# Designing a minibinder against flagellar FliJ

The starting design is a helical minibinder of 63 residues, and its target is the flagellar protein FliJ. All structures here are computed, and every gain, loss or lack of change is an estimate from computation, not a measurement.

Target sequence: MTMSQLQQTMATLRMSLAELQNKEQQLDALISQFRTQLQRLPRQVIYGRTPLEVSLSSMGEIEERLADTEATRRRLLAIKKTAMEELAALESVKQVDEARRSLSSLKRQARVEDESEETQSEIRRLESFIAEHSKLAEQVITARYQERHGG

Starting binder sequence: MRFFFLQILLAAARAFADEDDPEDRELVRELERDLEEVDEDDEDEKEEIAFTYASKFFARANS

In silico complex, binder last:
Amino acid sequence: MTMSQLQQTMATLRMSLAELQNKEQQLDALISQFRTQLQRLPRQVIYGRTPLEVSLSSMGEIEERLADTEATRRRLLAIKKTAMEELAALESVKQVDEARRSLSSLKRQARVEDESEETQSEIRRLESFIAEHSKLAEQVITARYQERHGG
Amino acid sequence: MRFFFLQILLAAARAFADEDDPEDRELVRELERDLEEVDEDDEDEKEEIAFTYASKFFARANS
């Protein structure tokens, strides 16, 4: 996978996360709407505006739609969590790749020119950065692998 | 929604390999050979192979 392909994959995940966030907001609005309707229907019977039989039928329908909407929201949140984890893993991979490219360039320069303490200090900094971000990527990737291939 | 876990594993394995380390370059070649031997449609086996090599690179990056 090239760096261009990695960035394109990250852009796709960000777009998908934005779409999931928009859908989540739509589901939240529907849930709020259904809950408000369920609060109002008994009052409409009590004040004589709606026959009891019609109100009970309407409440049953709304309760069913509310339950379905809540289930959809839970599934959407699981998908969103996975997309966020994959994006975080890709961000760590991108950071390590960029640091390794800088490190490789500095090491080649150091072999051609006399070694300076500033160059050696930057090499050590980049090596520590790579180790740290490799640990972060390892944690996310291992957790995802176990979820996909473990029980 | 489409997920990209195999692509992430492959990107991790290649990015975490040190280009200046001959052992890491050999490990990348081994990864590529092992992936070529697997059925193109067997994503689970490809993910297992890619994870095995990424795990090796994670360990090497911490040493």
């Amino acid at each position: 996978m090239t760096m261009s392909q990695l960035q394109q994959t990250m852009a796709t995940l960000r777009m998908s996360l934005a779409e999931l966030q928009n859908k989540e907001q739509q589901l939240d609005a529907l849930i709020s709407q259904f809950r408000t309707q369920l609060q109002r229907l008994p009052r409409q019977v009590i004040y004589g505006r709606t026959p009891l039989e019609v109100s009970l039928s309407s409440m049953g329908e709304i309760e069913e739609r509310l339950a379905d909407t809540e289930a959809t929201r839970r599934r959407l949140l699981a998908i969103k969590k996975t997309a966020m984890e994959e994006l975080a893993a890709l961000e760590s991979v991108k950071q390590v790749d960029e640091a390794r490219r800088s490190l490789s360039s500095l090491k080649r320069q150091a072999r051609v020119e006399d070694e300076s303490e500033e160059t050696q200090s930057e090499i050590r900094r980049l090596e520590s950065f790579i180790a740290e971000h490799s640990k972060l990527a390892e944690q996310v990737i291992t957790a995802r692998y176990q979820e996909r291939h473990g029980g | 929604m489409r997920f990209f876990f195999l692509q992430i594993l492959l990107a991790a394995a290649r990015a975490f390999a040190d280009e200046d380390d001959p052992e890491d370059r050999e490990l990348v070649r081994e990864l590529e050979r092992d992936l070529e031997e697997v059925d193109e449609d067997d994503e689970d086996e490809k993910e297992e192979i890619a994870f095995t090599y990424a795990s090796k690179f994670f360990a090497r990056a911490n040493s």

The binder lies against FliJ's helices mainly through its own first and third helices. From helix 1, Phe5, Ile8 and Phe16 reach a surface that includes FliJ's Leu90, Val96, Ile141 and Tyr145. From helix 3, Phe51 and Phe58 also meet the target's Ile141, while Glu47 pairs with its Arg148. Each variant is compared with the parent, the best design up to that point.

## M1S + I8V + R14Y

In the parent, binder Met1 rests on FliJ's Ser16, Ile79 and Ala83, Ile8 contacts Glu86, Leu90 and Ile141, and Arg14 grazes the target's own Met1. With all three swapped, predicted binding is about unchanged.

Ser1 only brushes Thr82, Val8 keeps Leu90 and Ile141, and Tyr14 settles on the target's Met1. Binder Gln7 also gains a hydrogen bond to Thr9. Gains and losses may cancel, and the parent stays.

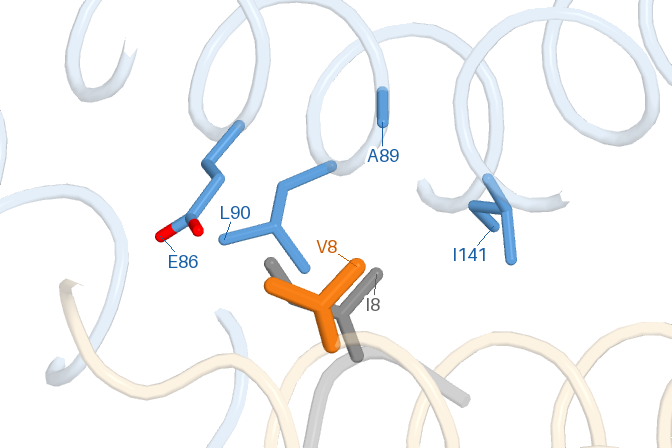
The I8V swap beside FliJ's Glu86, Ala89, Leu90 and Ile141, with the old side chain gray, the new one orange and target residues blue. Dashes in these pictures mark polar contacts in a single prediction; only those that persist from model to model count as bonds in the text.

## R14Y

This variant isolates the swap of binder Arg14, which lightly touches FliJ's Met1. It scores below the parent and is dropped.

Tyr14 lies against the target's Met1 and Thr2, but binder Phe4 loses its backbone hydrogen bond to Glu86, and Phe5 leaves Ile141. New contact at the edge may cost better contacts elsewhere, a cost the accompanying swaps could have masked earlier.

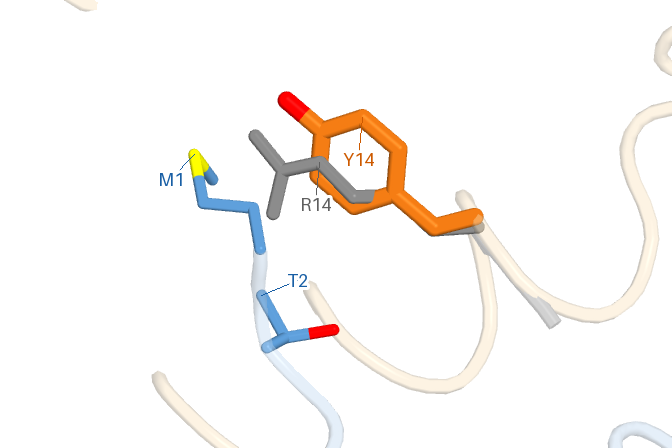
R14Y near the target's Met1 and Thr2.

## F5K + A17F + N62Y

Binder Phe5 sits against FliJ's Ile141, Arg144, Tyr145 and Arg148. Ala17 just reaches Arg100, and Asn62 contacts Lys135. Together these swaps are predicted to weaken binding greatly.

No reliable pose emerges. Lysine would replace a nonpolar ring with a positive charge beside arginines, a plausible problem, although the swaps cannot be judged separately.

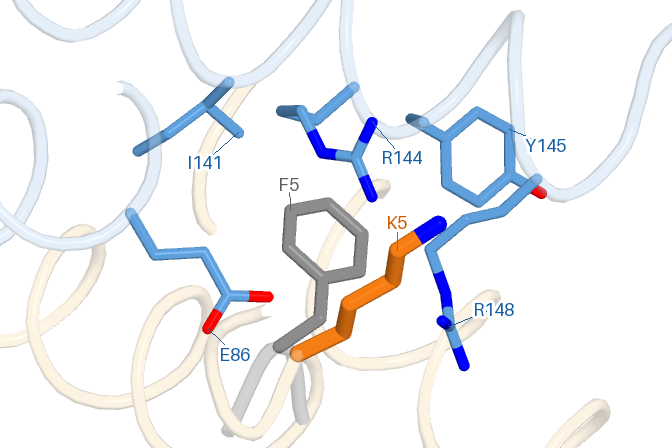
F5K, with the variant laid onto the parent's pose, near FliJ's Glu86, Ile141, Arg144, Tyr145 and Arg148.

## F5M + Q7F + D18E

Here Phe5 is swapped along with binder Gln7, which contacts the target's Met1, and Asp18, which skims Arg100. Predicted binding is far weaker.

The variant cannot be placed with confidence. Methionine is hydrophobic but lacks a flat ring to lay against Tyr145 and the arginines. That may matter, though either of the other swaps could be responsible.

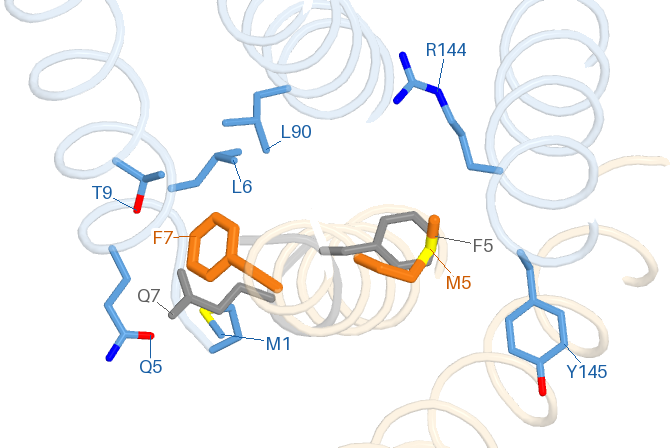
F5M and Q7F among FliJ's Met1, Gln5, Leu6, Thr9, Leu90, Arg144 and Tyr145.

## Q7S

Binder Gln7, in helix 1, leans on FliJ's Met1. Shortening it to serine is expected to hurt, so the parent stands.

Ser7 keeps that contact, but binder Phe4 loses both Leu13 and its backbone hydrogen bond to Glu86, and binder Met1 leaves Ser16. Serine favors helices less than glutamine does and may unsettle this end of the binder.

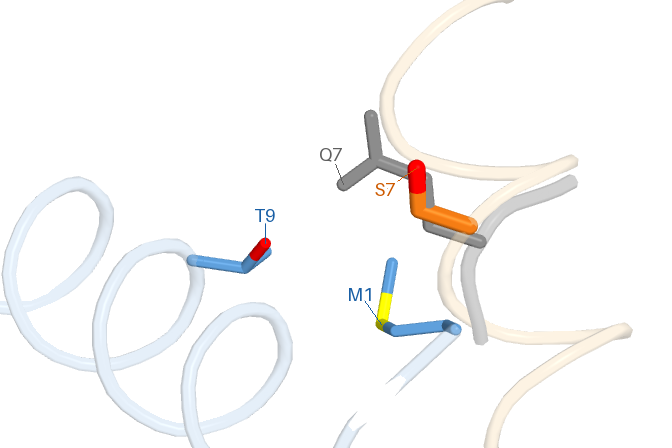
Q7S beside the target's Met1 and Thr9.

## E48R

Glu48, on the binder's third helix, makes only glancing contact with FliJ's Tyr145. Reversing its charge leaves the variant level with the parent, which is retained.

Arg48 touches Tyr145 just as lightly. The position seems too peripheral for its charge to matter much.

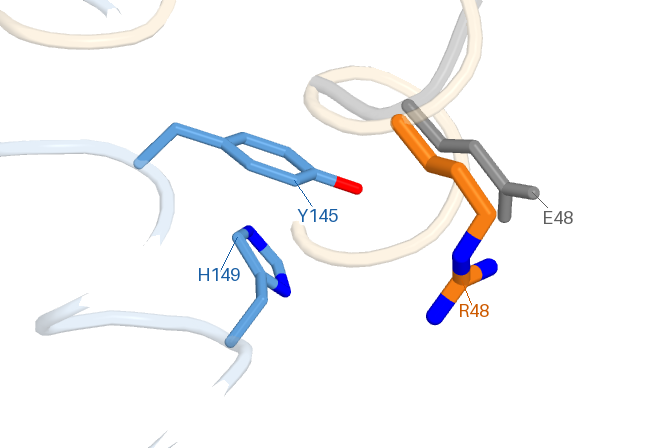
E48R near FliJ's Tyr145 and His149.

## A61I

Near the end of helix 3, binder Ala61 hardly reaches the target's Arg100, Ala131 and Ser134. Isoleucine is predicted to strengthen binding, and this variant becomes the parent.

Ile61 sits against Ala131 and Ser134, although binder Phe58 loses contact with Ile141 and Asn62 with Lys135. The larger nonpolar side chain probably fills room left by these small target residues.

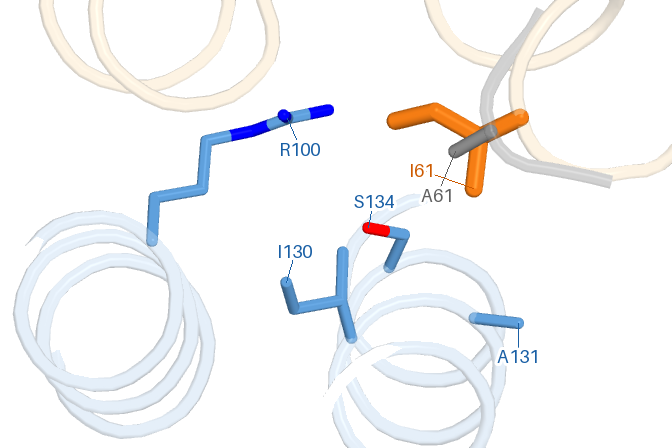
A61I with FliJ's Arg100, Ile130, Ala131 and Ser134.

## A54L

Binder Ala54 lies between Phe51 and Phe58 along helix 3 and has no consistent contact with FliJ. The leucine variant scores above the parent, so A54L is carried forward with A61I.

Leu54 reaches the target's Ile141, likely burying more hydrophobic surface. This apparently outweighs binder Phe16 leaving Ala137 and binder Arg60 approaching the similarly charged Arg100.

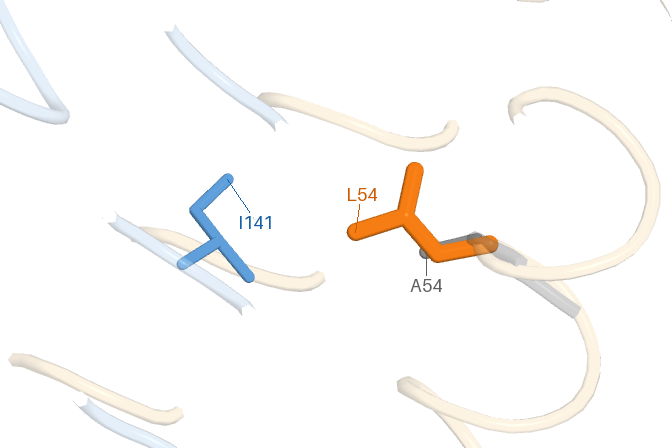
A54L next to the target's Ile141.

## F51Y

Binder Phe51 covers FliJ's Ile141, Thr142 and Tyr145. Adding a hydroxyl makes little difference to predicted binding, and phenylalanine stays.

Tyr51 preserves the packing and forms a hydrogen bond to Thr142. Such a bond may only repay the cost of taking the hydroxyl out of water.

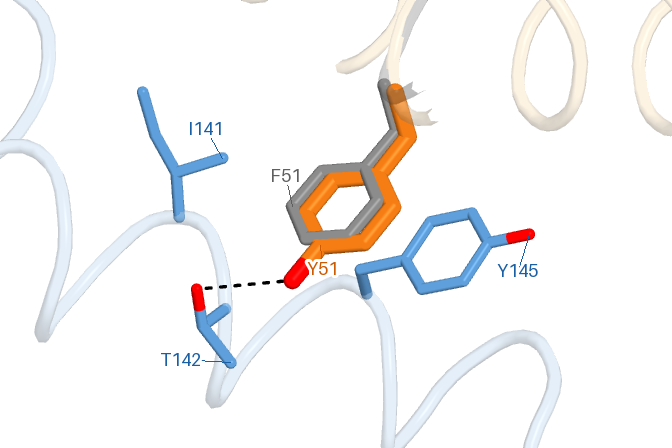
F51Y against FliJ's Ile141, Thr142 and Tyr145.

## D18Q

Asp18, in the loop after the binder's first helix, is in faint contact with FliJ's Arg100. With glutamine there, the variant scores far below the parent.

Gln18 still skims Arg100, while distant contacts disappear: binder Met1 leaves Ser16 and Ala83, and Phe4 loses its backbone bond to Glu86. Local contacts do not explain so large a drop. Aspartate might shape the loop or offer a useful negative charge.

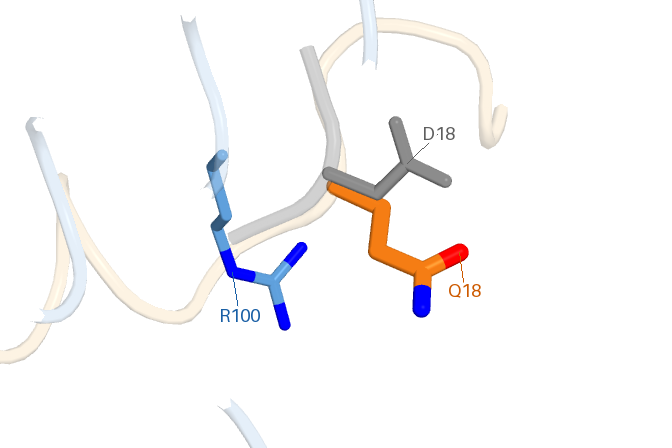
D18Q beside the target's Arg100.

## F51E + F58Q + N62L

All three positions are on binder helix 3. Phe51 meets FliJ's Ile141, Thr142 and Tyr145, Phe58 meets Glu138 and Ile141, and Asn62 now hydrogen-bonds to Glu138. The combination is expected to hurt badly.

No dependable pose is found. Polar replacements for both rings probably strip Ile141 of hydrophobic cover, but the loss of Asn62 could contribute too.

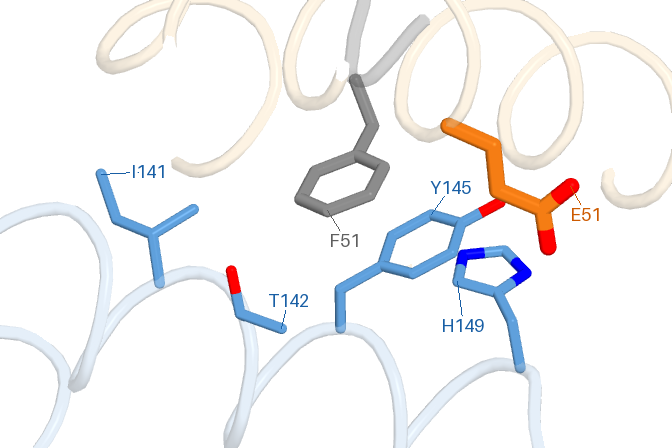
F51E, with the variant laid onto the parent's pose, near FliJ's Ile141, Thr142, Tyr145 and His149.

## E47K

Binder Glu47 forms a salt bridge with the target's Arg148 and a hydrogen bond with His149. Predicted binding is much weaker with lysine.

This swap alone leaves the binder without a trustworthy pose, presumably because attraction to Arg148 becomes repulsion. Compare neighboring position 48, where the glutamate has no salt bridge to FliJ and charge reversal is tolerated.

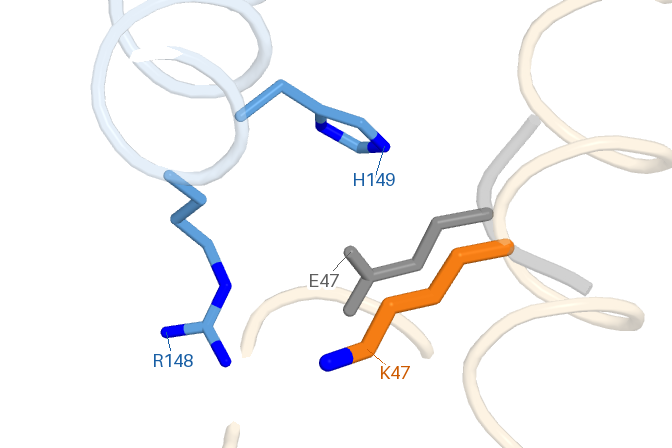
E47K facing FliJ's Arg148 and His149.

## I8V + D44A + F51A

Each swap shrinks a binder side chain: Ile8 on FliJ's Glu86, Leu90 and Ile141, Asp44 on His149, and Phe51 on Ile141, Thr142 and Tyr145. The variant scores well below the parent, a large loss.

Val8 gives up Glu86, Ala44 scarcely reaches His149, and Ala51 retains only Tyr145. Removing the ring at position 51 is a reasonable suspect, but this variant does not isolate it.

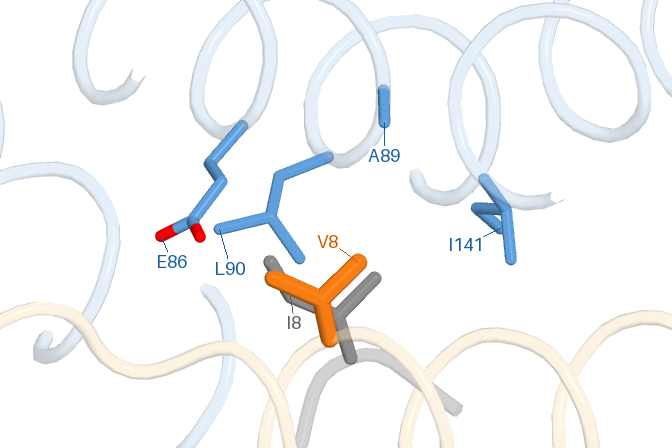
I8V among the target's Glu86, Ala89, Leu90 and Ile141.

## F5D

Binder Phe5 nestles against FliJ's Ile141, Arg144, Tyr145 and Arg148, with a backbone hydrogen bond to Glu86. Aspartate is predicted to weaken binding sharply.

Asp5 holds no lasting contact, the pose shifts, and binder Met1 loses Ser16, Ile79 and Ala83. Despite the nearby arginines, a negative charge is no substitute. The site seems to need a broad nonpolar ring, which also fits the variants containing Lys5 and Met5.

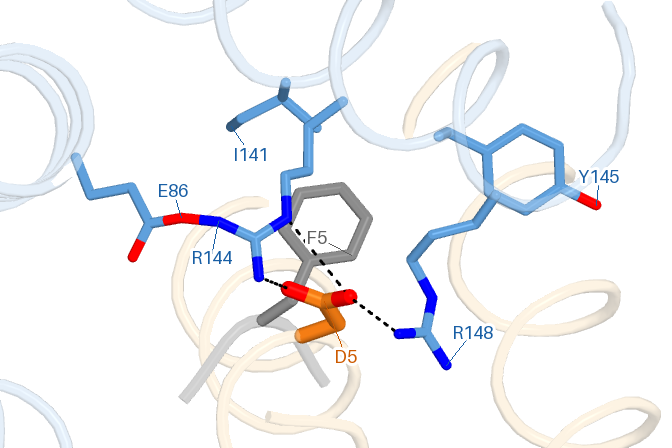
F5D near FliJ's Glu86, Ile141, Arg144, Tyr145 and Arg148.

## R2P + F16L + E48R

Binder Arg2 has no regular partner on FliJ. Phe16 contacts Val96 and Ser134 and has a backbone hydrogen bond to Arg100, while Glu48 now rests on Tyr145. Predicted binding is stronger with these swaps, and all three enter the parent.

Leu16 keeps the backbone bond and lies on Val93 and Val96. Pro2 has no stable contact, and Arg48 only grazes Tyr145. Binder Gln7 gains Thr9, and Ala11 gains Leu6 and Thr9. Leucine may fit the valines better, or proline may stiffen the binder's N-terminus. E48R was neutral alone in an earlier parent, but credit here cannot be assigned.

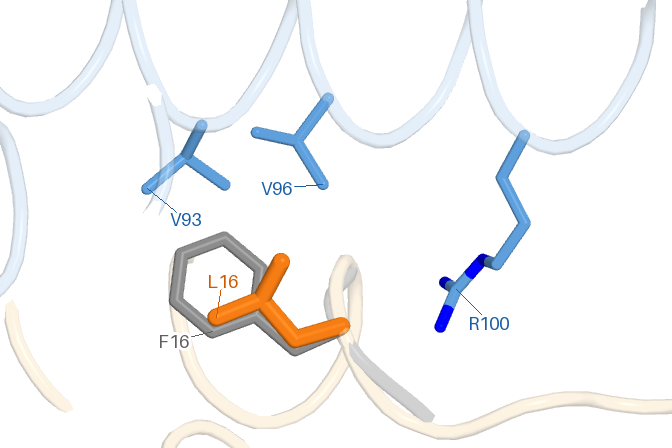
F16L, with the old binder laid onto the new pose, beside FliJ's Val93, Val96 and Arg100.

## I8V

Binder Ile8 now touches the target's Leu13, Glu86 and Leu90. Valine alone is expected neither to help nor to hurt appreciably, so isoleucine remains.

Val8 loses Leu13 but keeps Glu86 and Leu90. This tolerance suggests that D44A, F51A or both drove the large loss in the earlier combination.

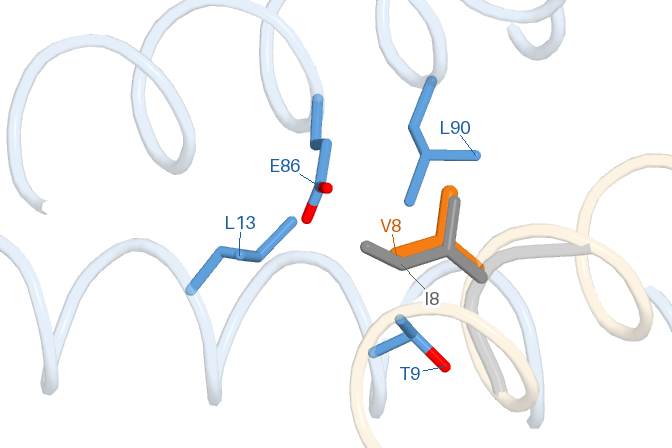
I8V with FliJ's Thr9, Leu13, Glu86 and Leu90.

## The resulting design

The best design carries R2P + F16L + E48R + A54L + A61I. It scores far above the starting design, and its interface is predicted with confidence.

Final binder sequence: MPFFFLQILLAAARALADEDDPEDRELVRELERDLEEVDEDDEDEKERIAFTYLSKFFARINS

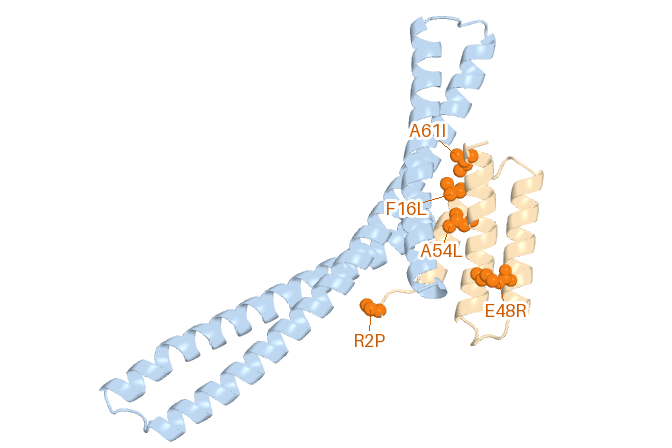
The whole final complex, with FliJ pale blue, the binder pale orange and side chains that differ from the start shown as orange spheres.

## What FliJ wants from a binder

The predictions favor hydrophobic cover over FliJ's Ile141 and Tyr145. That means phenylalanine at binder position 5, phenylalanine or tyrosine at 51, and leucine at 54. Phe58 extends this surface, although it was never swapped alone. Isoleucine is favored over alanine at 61, even though it is not among the final model's main contacts.

Along helix 1, either isoleucine or valine at position 8 suits the target's Leu90. Leu16 lies on Val93 and Val96, and backbone hydrogen bonds from binder positions 15 and 16 hold Arg100. At the far end of the interface, the predictions favor glutamate at 47, opposite Arg148 and His149, while position 48 accepts either charge.

They argue against a positive charge at 47, against small or charged replacements for the interface rings, and against Ser7 or Tyr14 as lone swaps. They also favor keeping Asp18, a reminder that a residue with little contact can still matter.